Side-chain requirements of a minibinder against a Roseobacteraceae host attachment protein

The starting design was a 64-residue minibinder, modelled with a strand and a helix lying against a host attachment protein from Roseobacteraceae.

Target sequence: MKPVVTWIVLANAREARVVAHHGPGKGLVELPEQRWRAEKAPQPRDRAGVGHSIAGPGIAAVEQSDAQLHIDTRFAQDIVRRLGRSLDAKHFERLVLVAGPHMLGLLRAHLTDRLRDVITGEIVKDLSTQPMDVLEARLGDVIAV

Starting sequence: DDDDDDDDENEIIIRFKDKNGKWHTFRVASDKVSDVDALPIALIRLDFADDPDKAEKRIEKLLQ

Here is the predicted structure of the unmutated complex.
Amino acid sequence: MKPVVTWIVLANAREARVVAHHGPGKGLVELPEQRWRAEKAPQPRDRAGVGHSIAGPGIAAVEQSDAQLHIDTRFAQDIVRRLGRSLDAKHFERLVLVAGPHMLGLLRAHLTDRLRDVITGEIVKDLSTQPMDVLEARLGDVIAV
Amino acid sequence: DDDDDDDDENEIIIRFKDKNGKWHTFRVASDKVSDVDALPIALIRLDFADDPDKAEKRIEKLLQ
Repeated sequence: MKPVVTWIVLANAREARVVAHHGPGKGLVELPEQRWRAEKAPQPRDRAGVGHSIAGPGIAAVEQSDAQLHIDTRFAQDIVRRLGRSLDAKHFERLVLVAGPHMLGLLRAHLTDRLRDVITGEIVKDLSTQPMDVLEARLGDVIAV
Repeated sequence: DDDDDDDDENEIIIRFKDKNGKWHTFRVASDKVSDVDALPIALIRLDFADDPDKAEKRIEKLLQ
């Protein structure tokens, strides 16, 4: 039986972590070297600052939304780049993406063709805040059955 | 007039790719499945892609 290594990426817009599944009966292994964090979002500009020399608070709100989206997009691109390097190094053969709708959409928009070919699952839910020992125990129960 | 948002973001959506490369969508209401069950469901679908009846049986056992 050929072992199939599946990487499960649990991400949101602030952080990502990777859990490896090495086939039935082998459980899950969190990969501590594959923990990634986004840049901290820029603080909103001081309303009394020089930045209010342009028209209206509507423009300032648009700038904050753009800045957050750019940070989220750069993080998604960083995740994709790191996954591409690990795929090239043959660390996994299948990929599962786990993220809420916003972050999953960003990840999907930036996947390479090589990564798309190995993605076999997506869970549209932010599970990155779940304790890894709970997730590992739950999978152990299901797989052992 | 109470407009609960329980059908908004109270659904876990699991997508998986079969051996032919076709994507399938499986939706589970969050009141039926905890967040920690979503990952096992996805892995069961992947592990038993060749045997959908077995996958379904395993998922039904998990959801009971």

The binder's first strand paired with a target strand, I13, R15 and K17 making backbone hydrogen bonds to target V124, E122 and T120, while binder W23 covered target I119 to G121. The second helix laid L39, P40, A42, L43, I44 and L46 on a largely hydrophobic surface that included target I8, I123, L139 and V142. Nearby, binder D35 and D37 formed salt bridges with target K125 and R138. All structures and binding effects described here, however plausible, were computed and not measured. Each design was made from, and compared with, the best so far, termed the working design.

1. The loop mutation D31->E left predicted affinity essentially unchanged. Neither acid made lasting contact with the target, so the extra methylene had no evident partner.

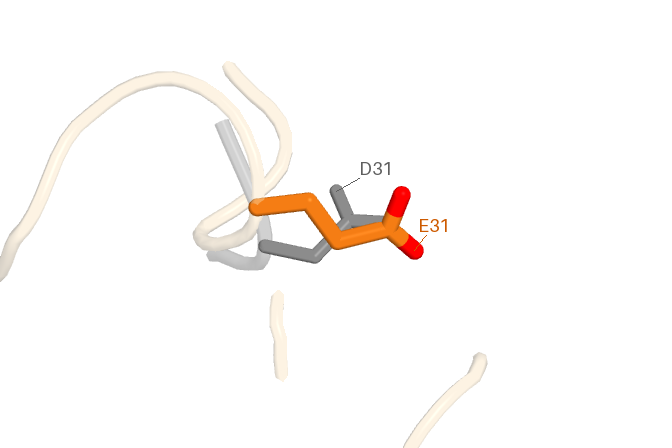
Binder mutation D31->E, with the old side chain gray and the new one orange; target residues, blue in the close-ups, are too distant to appear here. Throughout, dashed lines are the polar contacts of just the one model drawn; only those that persist from model to model count as bonds in the text.

2. D7->Y, in the first helix, was neutral in the calculation. Like the aspartate, the aromatic ring found no stable place on the target, although elsewhere binder D35 came against target Q130.

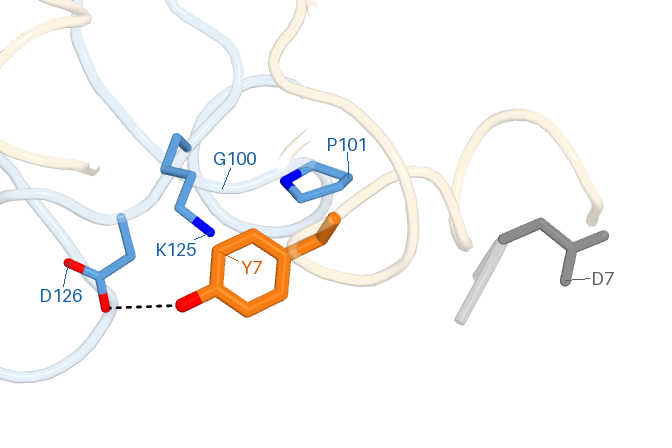
D7->Y, with the old binder superposed on the new pose, and target G100, P101, K125 and D126.

3. The strand mutations R15->K, K17->F and W23->R were together disfavored by the calculation. The original residues had supplied backbone pairing, a salt bridge to target E122 and aromatic cover for target I119 to G121. The new binder could not be placed reliably, so its contacts were unknown and no single mutation could be blamed.

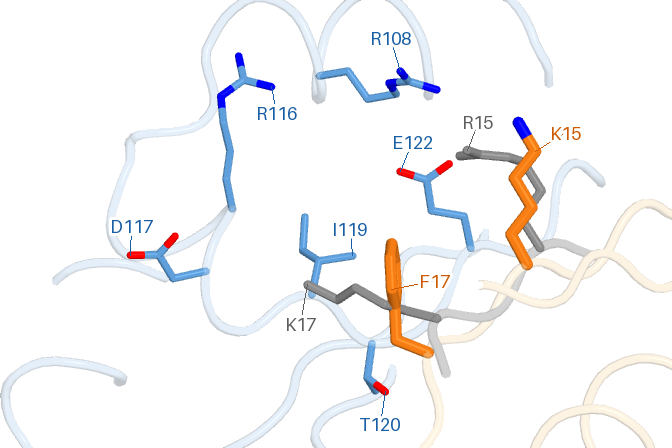
K17->F and R15->K with target R108, R116, D117, I119, T120 and E122.

4. Combining V36->G and D37->E in the second helix made little difference to predicted affinity. Glycine gave up most of the valine's contact with target Q130, V134 and L135, while the longer glutamate kept the salt bridge to target R138 and also lay against that residue.

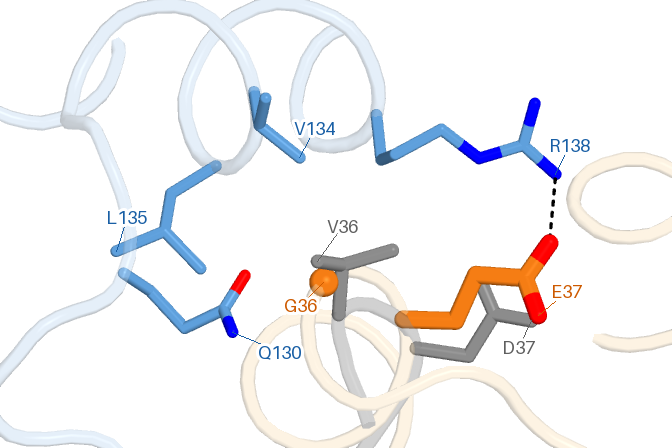
V36->G and D37->E with target Q130, V134, L135 and R138.

5. V36->G alone was neither favored nor disfavored by the calculation. Glycine only grazed target Q130, L135 and R138, which suggested that the valine's packing brought little net benefit in this setting.

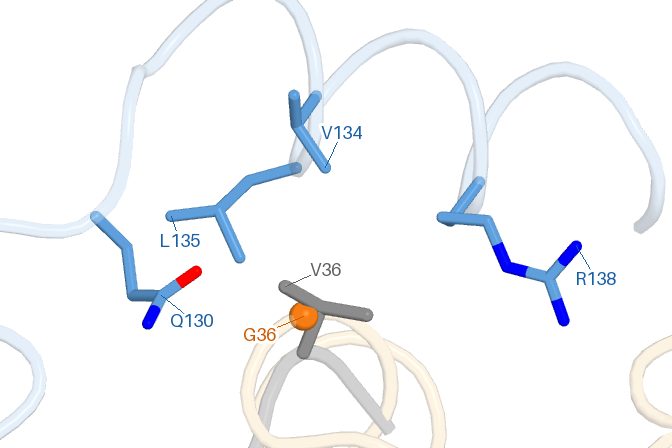
V36->G with target Q130, V134, L135 and R138.

6. Predicted affinity held steady after D35->G in the second helix. The salt bridge to target K125 vanished and contact with target L127 became marginal. The ion pair may have contributed little, as is common when water competes for both charges.

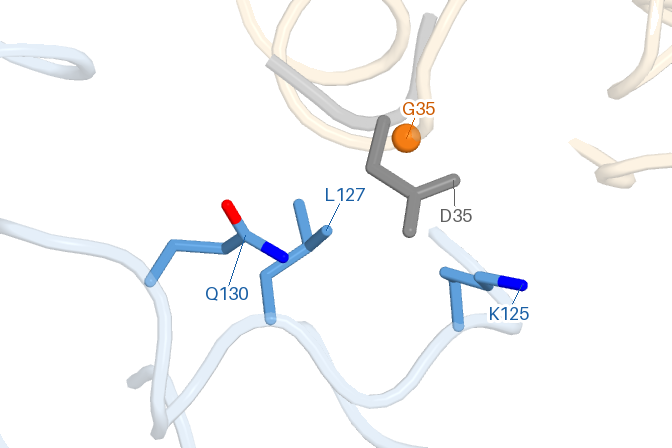
D35->G with target K125, L127 and Q130.

7. The calculation was indifferent to E9->Y in the first helix. The glutamate had merely brushed target K125 and the tyrosine made no persistent contact, so little changed at the interface.

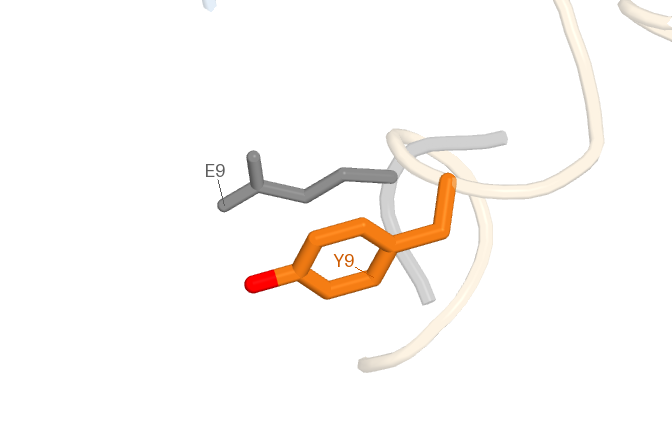
E9->Y, with no target residue near enough to be drawn.

8. I12->T in the first strand, with D35->P in the second helix, left predicted affinity level. Both new residues rested against target K125, but proline could not preserve the salt bridge. Binder D47 and R58 gained hydrogen bonds to target H21 and the target V142 backbone, while binder V36 lost target V134. Gains and losses may have cancelled.

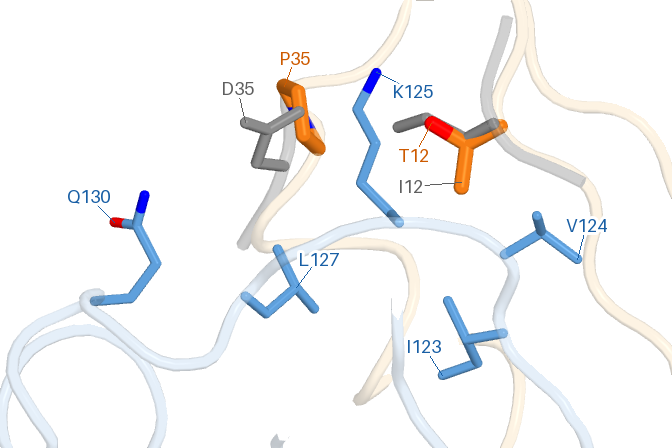
D35->P and I12->T with target I123, V124, K125, L127 and Q130.

9. I13->T, V36->G and P40->A together had no clear effect on predicted affinity. Threonine retained both the backbone hydrogen bond and the packing with target V124, as befits a β-branched residue in a strand. In the helix, G36 made only faint contacts, and A40 kept target L139 but relinquished the proline's packing against R138 and V142. The starting sequence remained the working design.

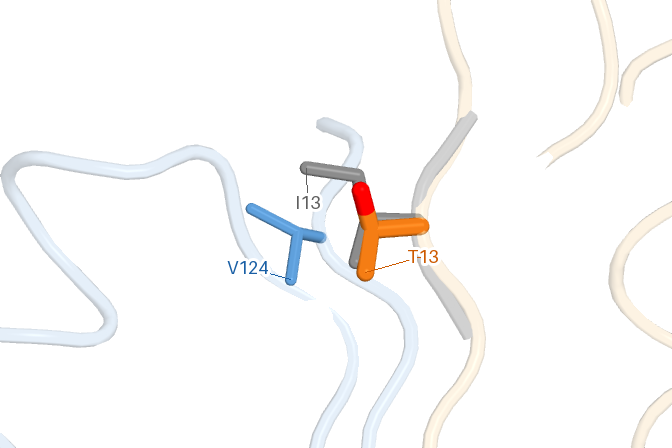
I13->T with target V124.

10. With D37->E, A42->L and L46->I, all in the second helix, predicted affinity rose. Where alanine had reached only target I123, L42 also met V96 and G121, plausibly filling hydrophobic space over the target's sheet. E37 added packing to the salt bridge with target R138, and I46 kept contact with target T120. This design alone could not apportion the gain, and all three mutations entered the working design.

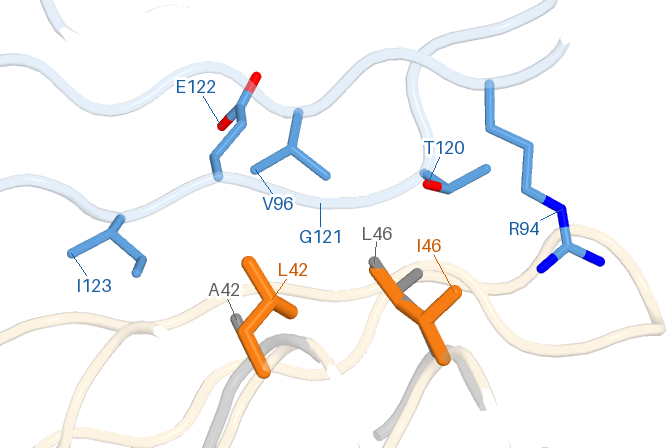
A42->L and L46->I with target R94, V96 and T120 to I123.

11. I44->M, in the same helix, scarcely moved predicted affinity and was not retained. Methionine kept the isoleucine's contact with target V142 but lost I143. New contacts from binder F48 and K61 to target P24 and V145, respectively, may have compensated.

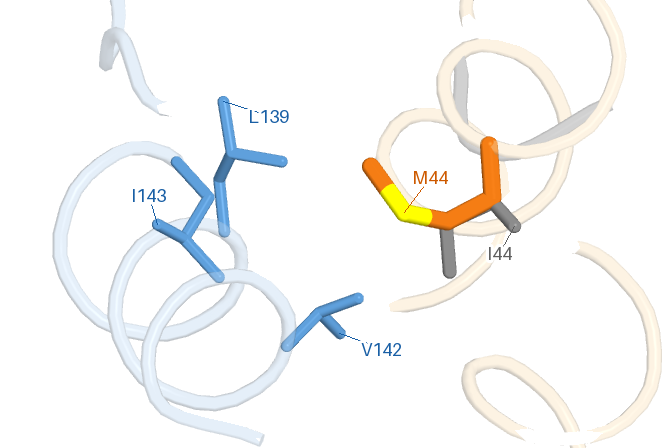
I44->M with target L139, V142 and I143.

12. The calculation favored P40->A combined with K57->R, and both were carried forward. Proline had pressed against target R138 and L139, whereas alanine only skimmed the surface, and neighboring binder L39 now reached target L139. Position 57, in the third helix, had no stable target partner before or after. Alanine may have let the second helix settle better by restoring a backbone amide hydrogen, but its effect was not isolated, and design 9 had included it without benefit.

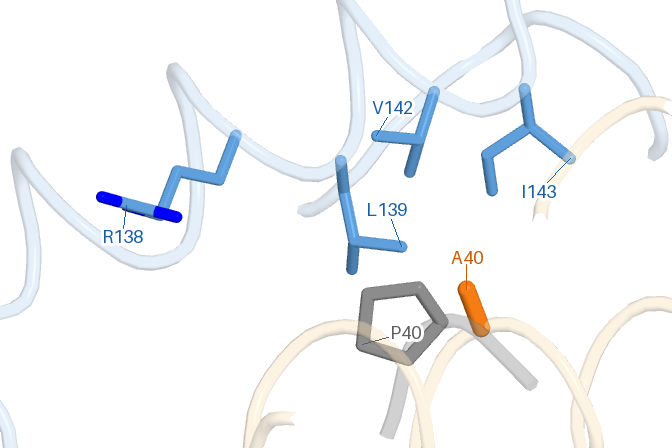
P40->A with target R138, L139, V142 and I143.

13. When A38->G and A40->M were introduced into the second helix, predicted affinity fell. Position 38 remained at the fringe of target I123. Methionine engaged target R138, L139 and V142 more fully than alanine had, but binder L39 lost target L139. Either the added bulk or glycine's poor helix propensity could have been responsible.

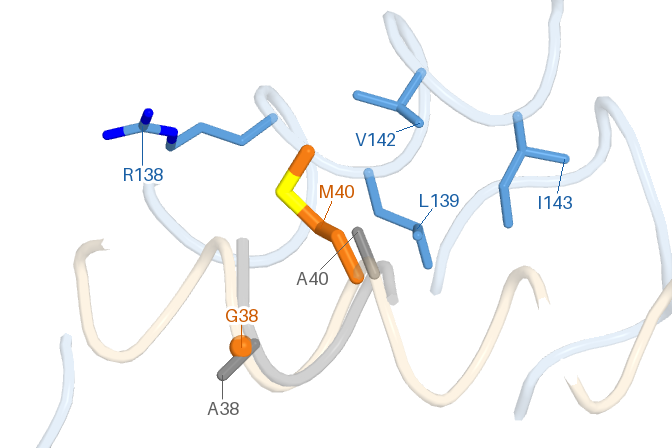
A40->M and A38->G with target R138, L139, V142 and I143.

14. L43->D, in the middle of the second helix, was strongly disfavored by the calculation. Leucine had nestled against target I8 and H21, while aspartate met target I143 instead. Binder D47 also lost its hydrogen bond to target H21, and binder I46 its contact with target R94. The likely cause was the cost of stripping water from a carboxylate in a largely nonpolar site.

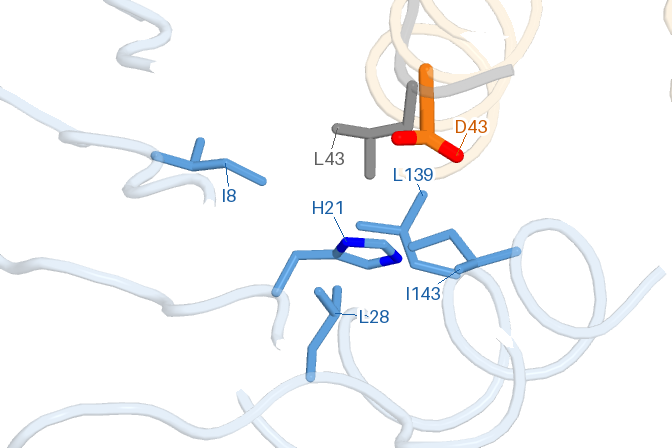
L43->D with target I8, H21, L28, L139 and I143.

15. D1->E, K17->F and S30->Q together lowered predicted affinity. In the first strand, phenylalanine preserved the pairing with target T120 but could not replace lysine's hydrogen bonds to the backbone of target R116 and I119. Of the loop residues, E1 stayed unengaged and Q30 gained a hydrogen bond to target K125. Loss of the lysine's amino group was the most plausible explanation, though it was not tested alone.

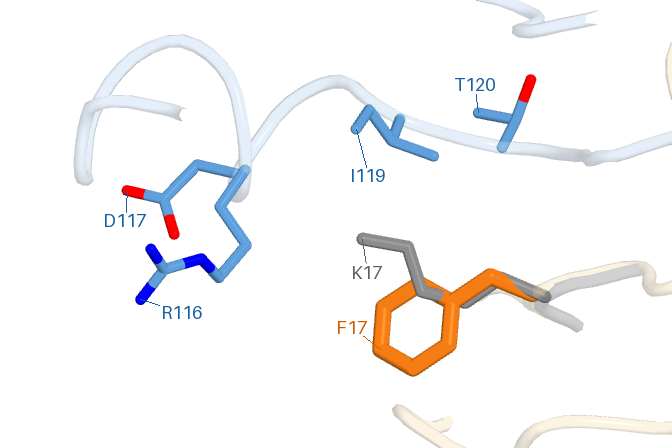
K17->F with target R116, D117, I119 and T120.

16. On the reversion I46->L, predicted affinity fell. Isoleucine had contacted target R94 and T120, whereas leucine kept only T120. Since the two are isomers, side-chain shape appeared to matter at this end of the second helix, supporting a role for I46 in the gain of design 10.

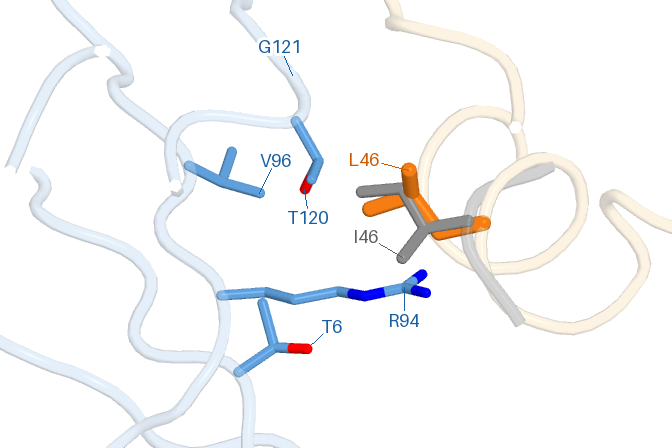
I46->L with target T6, R94, V96, T120 and G121.

17. V36->G, applied to the current working design, raised predicted affinity and was kept. Valine had by now been leaning on target R138, while glycine only lightly touched target V134 and L135. Target R138 gained packing from binder E37 and a hydrogen bond to the backbone of binder L62, and binder L43 replaced L39 against target L139. Removing the valine may have freed the arginine for better partners. The neutral result of design 5 implied that the benefit depended on the mutations acquired since.

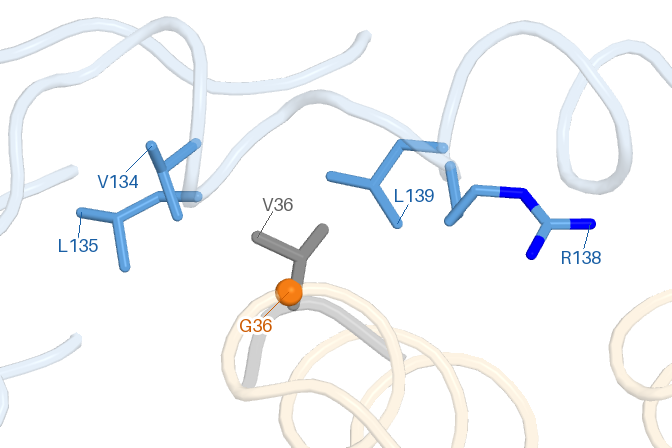
V36->G with target V134, L135, R138 and L139.

18. The calculation disfavored A38->Y in the second helix. Alanine had hardly reached target I123, whereas tyrosine lay against both I123 and K125. These added contacts did not explain the decline.

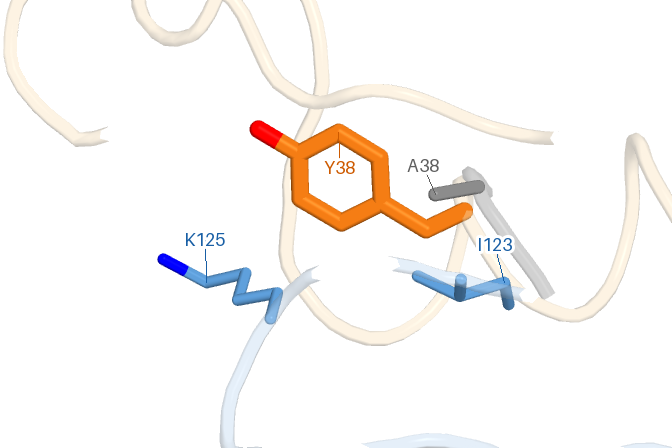
A38->Y with target I123 and K125.

19. I12->T and F16->W, both in the first strand, left predicted affinity about where it was and were not adopted. Threonine loosened the contact with target K125, and tryptophan, like phenylalanine, only bordered target T120 and G121. Elsewhere, binder I14 and I44 gained packing while K17 lost its hydrogen bond to target R116, changes that may have balanced.

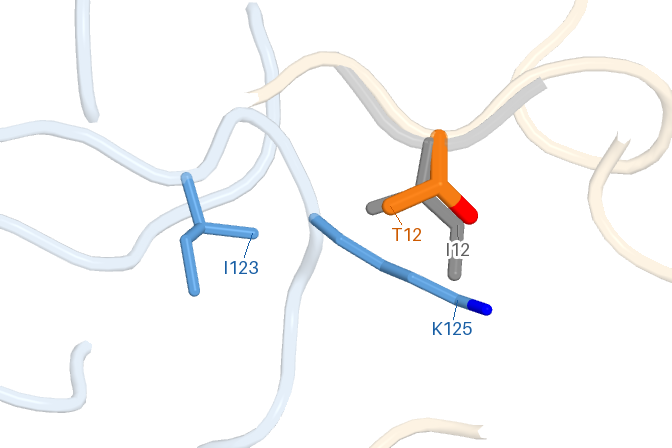
I12->T with target I123 and K125.

The best design overall was design 17, which carried V36->G, D37->E, P40->A, A42->L, L46->I and K57->R. The calculation favored it over the start by a large margin and modelled its interface with confidence.

Final sequence: DDDDDDDDENEIIIRFKDKNGKWHTFRVASDKVSDGEALAILLIRIDFADDPDKAERRIEKLLQ

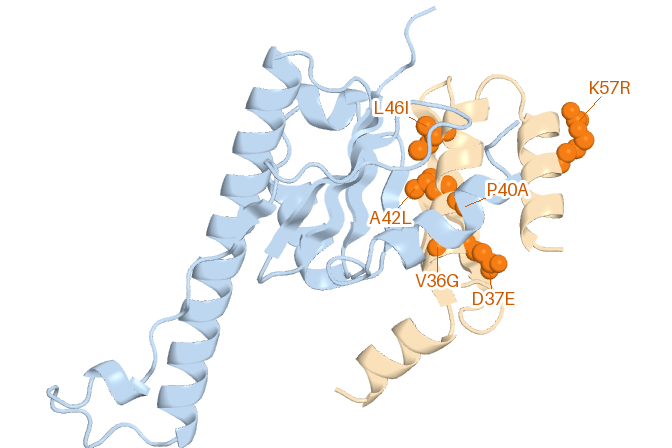
The final complex, with the target pale blue, the binder pale orange and side chains that differ from the start as orange spheres.

Taken together, the predictions favored a binder that paired a strand with target T120 to V124 and set a helix on the adjoining hydrophobic surface. Binder positions 13, 15 and 17 carried the pairing. The best model had arginine at 15 bridging to target E122, lysine at 17 donating hydrogen bonds to the target backbone, and tryptophan at 23 covering the target strand, although these three were only ever mutated in combinations.

In the binder's helix, the favored pattern was leucine at 39, 42 and 43 and isoleucine at 46, with the most direct evidence for 43 and 46. Small residues accompanied them: alanine at 38 and 40 and, once the other mutations were present, glycine at 36, beside a glutamate at 37 that engaged target R138. The changes tried at binder 7, 9, 12, 31, 35 and 44 offered no predicted gain. The calculations argued above all against an acidic residue at 43, and also against leucine at 46, tyrosine at 38 and, less certainly, methionine at 40 or phenylalanine at 17.